# A nanobody against the hypervirulence associated protein TUDOR domain-containing protein

Target sequence: MSEPLEVGDRVSWNTPQGRTRGEVVAEKTRDFTHDGQKFTASQEEPAYLVQSEKSGATAAHQRSALRKLPHGGA

Starting nanobody, numbered sequentially along the chain: QVQLVESGGGMVQPGGSLRLSCAASGFTFSLASMSWVRRAPGKGPEWVSTILAYSGYINYADSVKGRFTISRDNAKNTLYLQMNSLKPEDTALYYCAAFDVLNEEHHWGQGTQVTVSS

Computed backbone of the complex, before any changes:
Amino acid sequence: MSEPLEVGDRVSWNTPQGRTRGEVVAEKTRDFTHDGQKFTASQEEPAYLVQSEKSGATAAHQRSALRKLPHGGA
Amino acid sequence: QVQLVESGGGMVQPGGSLRLSCAASGFTFSLASMSWVRRAPGKGPEWVSTILAYSGYINYADSVKGRFTISRDNAKNTLYLQMNSLKPEDTALYYCAAFDVLNEEHHWGQGTQVTVSS
């Protein structure tokens, strides 16, 4: 089972351009708006804002779309 | 009011060095992921480097790796880019960019011109 994420955790996820890495910048446990779009979230099914380390782009993903990376070292 | 103000650009010969600064205000700088992006004449934006807000992880575009160093001073609300071994291909308008985590907003500066020419 996937372990919980915290703000500052490094993560990876898939994009149309390939697998990308970055960090969690926010946890959302209630419905929210990001870039003018509405997203659903709950404490049982939280969403996360993540930021790409290569592009600086931000995106919203459920936990299942994110893989937590080890702390330290690259 | 959010401001990002770049400085330190100029004209330099190939092989030279420049240090860019970006002074930030109007948001919590220590909780922002910071990037440098450049736009060469007639070209679209090219990402140069990023330093992430929480992990502090740093990455560079392949074209600048080993020559450029990004850094930040959270006490001074300032982002830096040390550029060494400059090439004519580095000629561009260099922008400071921020992702302000608390407000979940992107902010951009106006850019500072770097020209590498004999």

All structures and outcomes here come from computation, not from measurement.

## CDR2 and CDR3

Q: How does the S55T/Y57T mutant bind compared with the starting design?

A: It is predicted to bind more tightly and becomes the running best. Binder Thr55 keeps serine's hydrogen bonds to target Glu23 and adds packing there, while binder Thr57 still touches target Glu53. Both positions give up target Arg10. Binder Leu52 now meets target Ser52, and binder Asn59 hydrogen-bonds to the target's Glu53 backbone. CDR2 may sit more snugly, though neither mutation can be credited alone.

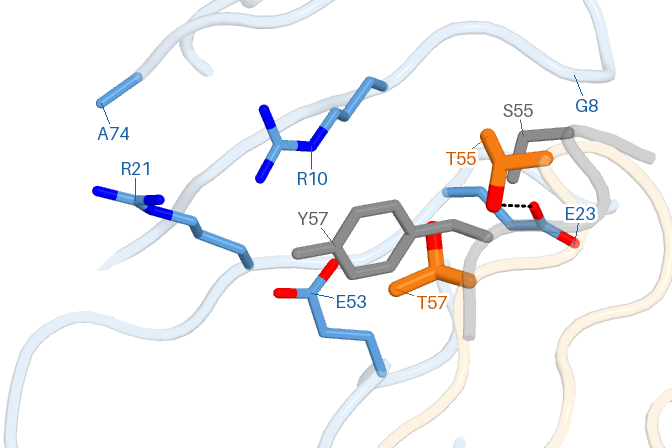
S55T and Y57T near target Arg10, Glu23 and Glu53, with old side chains gray, new ones orange and target residues blue. Dashes in these pictures mark polar contacts in a single prediction; the discussion ignores those that don't recur across predictions.

Q: Is F99S expected to increase affinity?

A: No, a large decrease is expected. In CDR3, Phe99 lies against target Val25, Gln51 and Thr58. With serine, no reliable binding arrangement emerges, probably because a small polar group cannot cover the ring's footprint.

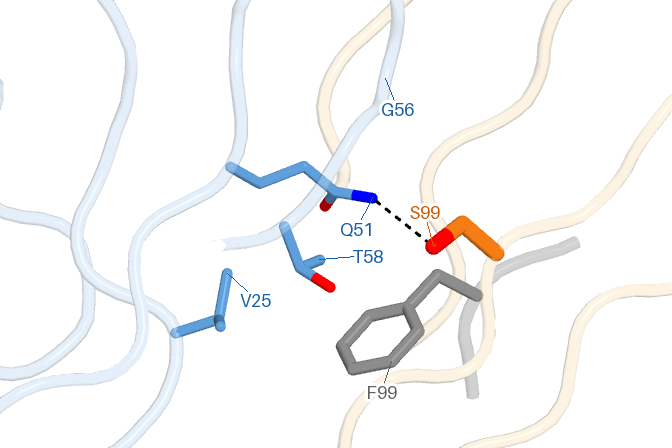
F99S beside target Val25, Gln51 and Thr58.

Q: In brief, what does T57K/N59F do to binding?

A: A steep predicted decline. Binder Thr57 and Asn59 both touch target Glu53, with asparagine also bonding to its backbone. The mutant cannot be placed with confidence. Phenylalanine's side chain cannot make that bond, and either larger residue may crowd the site.

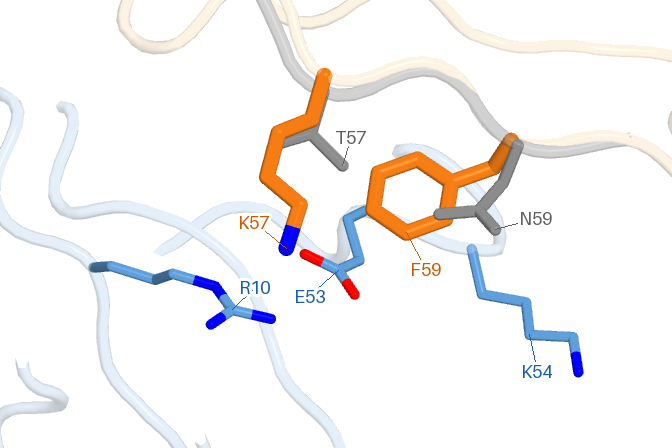
T57K and N59F overlaid on the earlier pose, near target Arg10, Glu53 and Lys54.

Q: If we swap in V101L/E104V, does the binder hold on any differently?

A: Yes, its modelled hold is far weaker. In the running best, Val101 rests on target Val25, while Glu104 forms a salt bridge with target Lys28 and touches target Leu49. The mutant's placement is uncertain. Losing the charge pair is a plausible cause, but leucine's bulk may contribute.

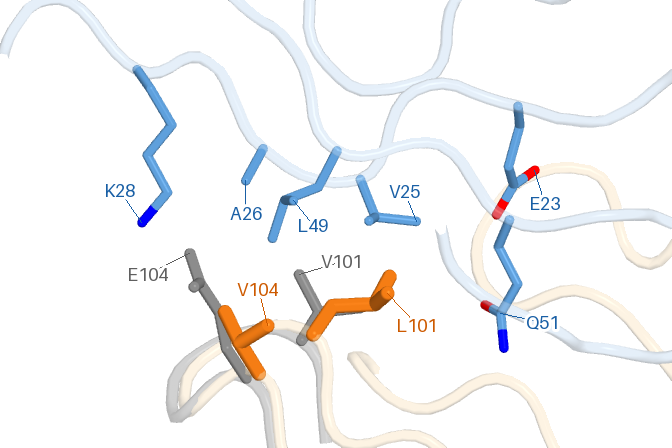
V101L and E104V overlaid on the earlier pose, near target Val25, Lys28 and Leu49.

Q: Does Y54N/T55H gain or lose affinity?

A: It loses a great deal of predicted affinity. Binder Tyr54 covers target Val7, Gly8, Glu23 and Val25, and both it and binder Thr55 hydrogen-bond to that glutamate. No convincing complex is found for the mutant. Asparagine offers less nonpolar surface, and histidine may not reproduce threonine's bonding geometry.

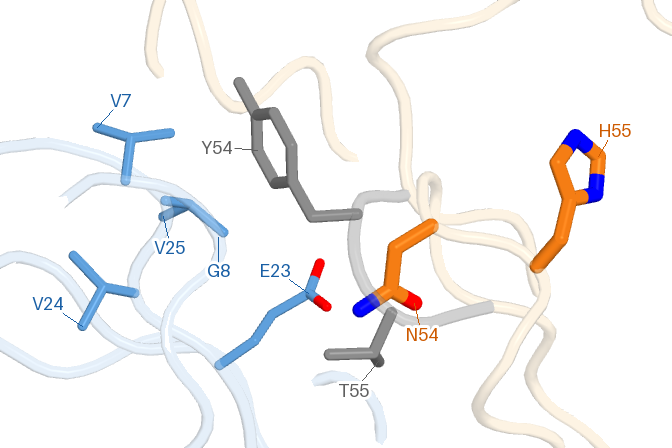
Y54N and T55H overlaid on the earlier pose, near target Val7, Glu23 and Val25.

Q: What is the impact of L52H on binding strength?

A: Predicted strength falls sharply. Binder Leu52 lies across target Glu23, Gln51, Ser52 and Glu53, whereas histidine yields no dependable pose. Although these neighbors are polar, their backbone and side-chain carbons may suit leucine better than a rigid polar ring.

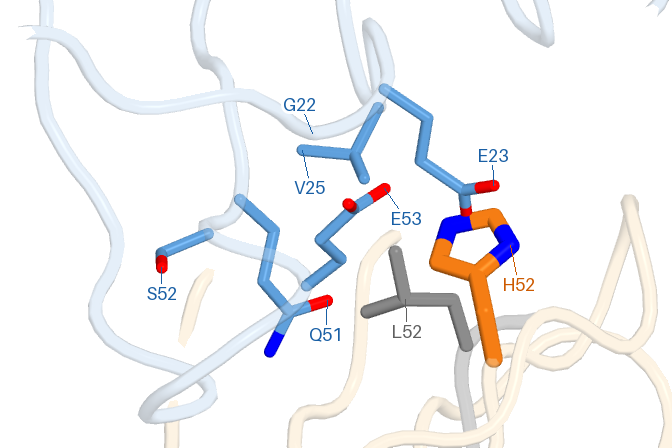
L52H overlaid on the earlier pose, among target Glu23, Gln51, Ser52 and Glu53.

## CDR1 and neighboring CDR2

Q: How does the S33G mutant bind compared with the running best?

A: It is predicted to bind far more tightly, so S33G joins S55T and Y57T. In CDR1, Ser33 hydrogen-bonds to target Gln51, which glycine only grazes. Binder Phe99 also loses contact with that glutamine. In exchange, binder Thr50 gains packing against target Glu53 and a hydrogen bond to the target's Lys54 backbone, and binder His106 reaches target Thr58. Removing the side chain may let the surrounding surfaces settle together.

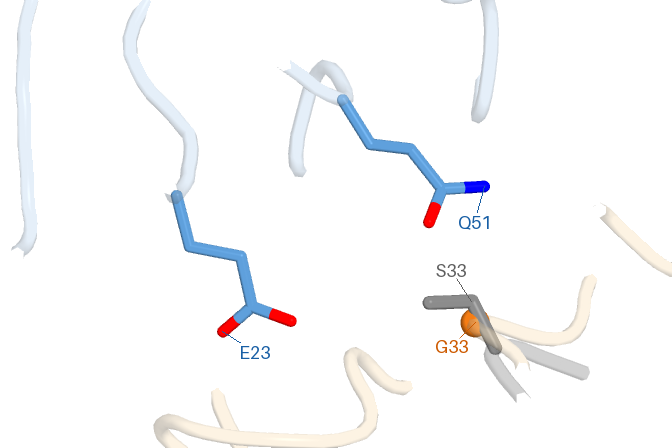
S33G near target Glu23 and Gln51.

Q: Is G56Y/N59H expected to increase affinity?

A: No, a decrease is expected. Binder Gly56 brushes target Glu23, but tyrosine there finds no lasting partner. Binder His59 retains contact with target Glu53 and adds target Lys54. The cost may lie nearby: binder Thr50 loses its hydrogen bond, and binder Leu52 parts from target Ser52.

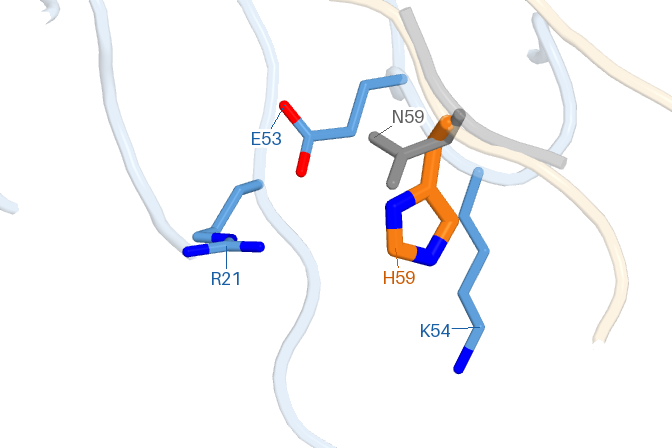
N59H near target Arg21, Glu53 and Lys54.

Q: In brief, what does Y54L do to binding?

A: Essentially nothing, by prediction, so the binder keeps Tyr54. Leucine gives up target Val7 but preserves packing against target Gly8, Glu23 and Val25, along with the hydrogen bond from its own backbone to the glutamate. An aromatic ring appears unnecessary here.

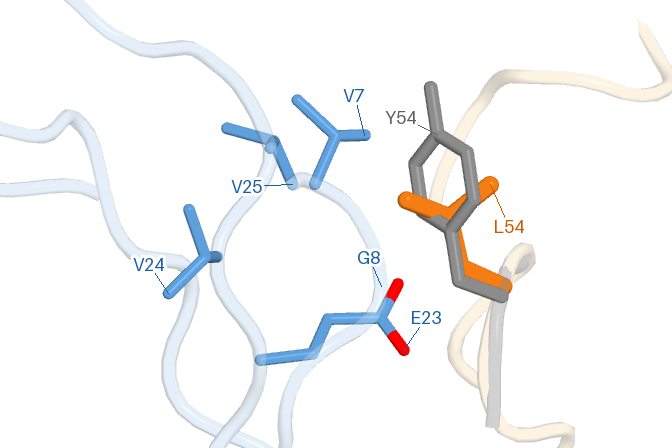
Y54L beside target Val7, Gly8, Glu23 and Val25.

Q: With T50V/G56A, does the binder hold on any differently?

A: Not really: modelled binding is about the same, and neither mutation is kept. Binder Val50 loses threonine's bond to the target's Lys54 backbone but touches target Ser55 and Gly56 as well as Glu53. Binder Ala56, like glycine, only skims target Glu23, and binder Leu52 leaves target Ser52. The added packing may offset the losses.

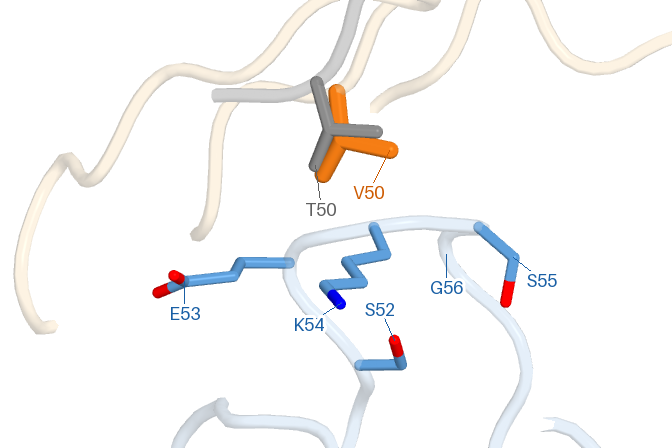
T50V beside target Glu53, Lys54, Ser55 and Gly56.

Q: Does G33Q gain or lose affinity?

A: It is predicted to lose heavily. Binder Gly33 lies just within reach of target Gln51, and the glutamine mutant has no trustworthy bound arrangement. Together with S33G, this suggests there is little room for a side chain.

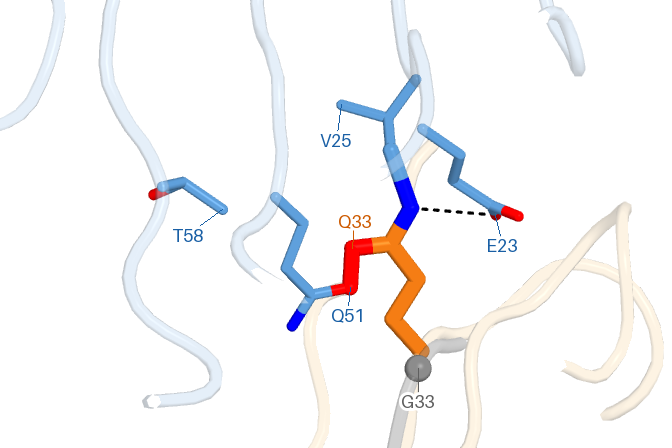
G33Q near target Glu23, Val25, Gln51 and Thr58.

## Across the three loops

Q: What is the impact of V101T/E105R on binding strength?

A: Predicted strength increases, and both CDR3 mutations enter the running best. Binder Thr101 rests against target Val25 just as valine does, and binder position 105 makes no persistent contact as either glutamate or arginine. The contacts do not explain the gain, and neither mutation is tested alone.

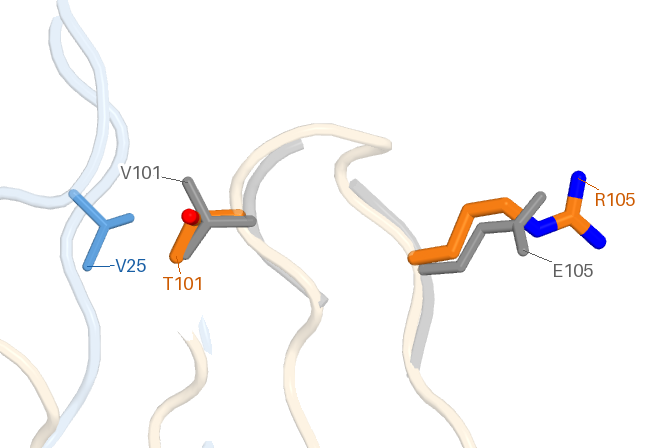
V101T and E105R, shown with target Val25.

Q: How does the L52Y/T57K mutant bind compared with the running best?

A: It is predicted to bind far more weakly. Binder Leu52 fits against target Gly22, Glu23, Gln51 and Glu53, and binder Thr57 shares the last of these. The mutant settles into no clear pose. Tyrosine may be too bulky, and any attraction between lysine and the target glutamate seems insufficient to compensate.

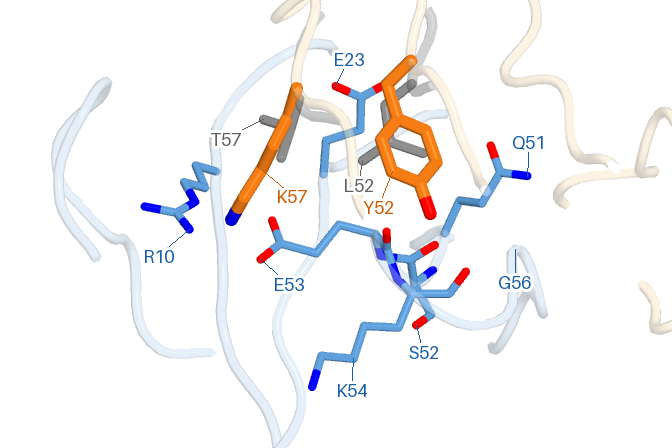
L52Y and T57K overlaid on the earlier pose, near target Arg10, Glu23, Gln51 and Glu53.

Q: Is G33A/F99S expected to increase affinity?

A: No, a large decrease is expected. Binder Ala33 only grazes target Gln51 and Gly56. Binder Ser99 hydrogen-bonds to those same residues but gives up the ring's packing against target Val25 and Thr58. Binder Leu52 and Glu104 lose contact with target Gln51 and Leu49, respectively, and binder His106 loses a hydrogen bond to target Thr58. The earlier F99S result suggests that removing the ring could suffice, leaving alanine's effect unknown.

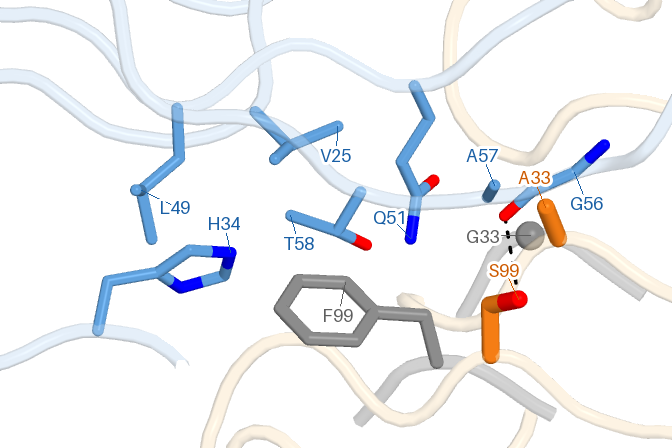
G33A and F99S near target Val25, Gln51, Gly56 and Thr58.

Q: In brief, what does A53E/G56N do to binding?

A: A large predicted decline. The backbone of binder Ala53 hydrogen-bonds to target Glu23, whereas glutamate puts a second negative charge beside that residue. Binder Asn56 has no stable contact. Binder Leu52 loses target Gly22, although binder Thr55 and Phe99 pick up target Arg10 and Gln51, respectively. Repulsion is the likeliest cause, but it is not isolated.

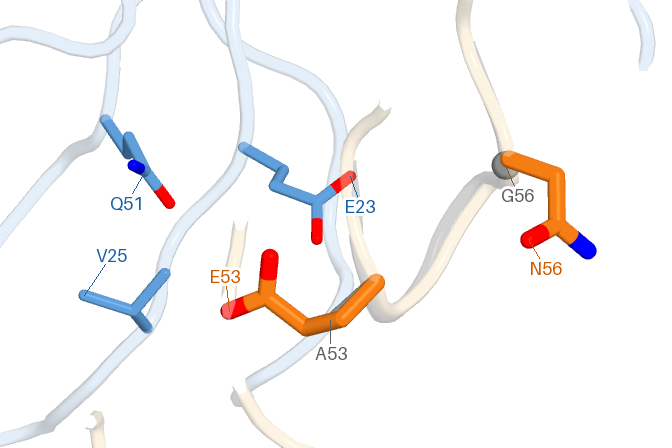
A53E and G56N near target Glu23, Val25 and Gln51.

Q: If we swap in L52I/Y54W, does the binder hold on any differently?

A: Yes, its computed hold is far weaker. Binder Leu52 and Tyr54 both press against target Glu23 and its neighbors, while the mutant cannot be reliably positioned. Both replacements are hydrophobic, so the problem may be shape: isoleucine branches closer to the backbone, and tryptophan is larger.

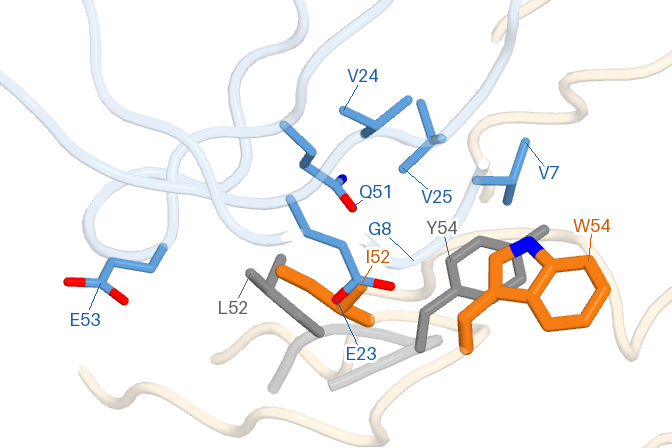
L52I and Y54W overlaid on the earlier pose, near target Val7, Glu23, Val25 and Gln51.

## The whole interface

The best design carries S33G, S55T, Y57T, V101T and E105R. Its interface is modelled with confidence, and it is predicted to bind far better than the start.

Final sequence: QVQLVESGGGMVQPGGSLRLSCAASGFTFSLAGMSWVRRAPGKGPEWVSTILAYTGTINYADSVKGRFTISRDNAKNTLYLQMNSLKPEDTALYYCAAFDTLNERHHWGQGTQVTVSS

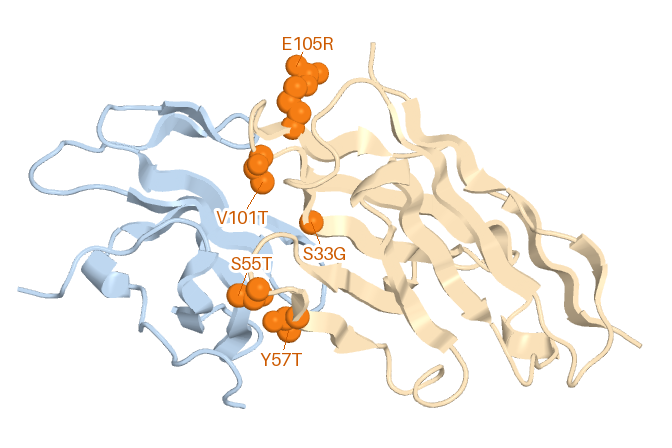
The final complex, with the target pale blue, the binder pale orange and side chains that differ from the start as orange spheres.

The predictions favor a binder whose CDR2 engages target Glu23 and Glu53. Binder residues 53 to 55 offer backbone hydrogen bonds to the first, helped by the Thr55 hydroxyl, while binder Thr50, Thr57 and Asn59 meet the second. Leucine is preferred at binder position 52, spanning both. Position 54 accepts tyrosine or leucine, and position 50 appears to tolerate valine. Framework Trp47, never varied, rests against target Lys54 and Ser55.

Elsewhere in the binder, they favor glycine at 33, phenylalanine at 99 over target Val25 and Thr58, and an acidic residue at 104 facing target Lys28. Binder His106 adds contact with target Thr58, and Thr101 and Arg105 are favored as a pair.

The clearest things to avoid in the binder are glutamine at 33, histidine at 52 and serine at 99. Paired mutations also argue, less directly, against a negative charge at 53, isoleucine or tyrosine at 52, lysine at 57 and rings at 55, 56 or 59.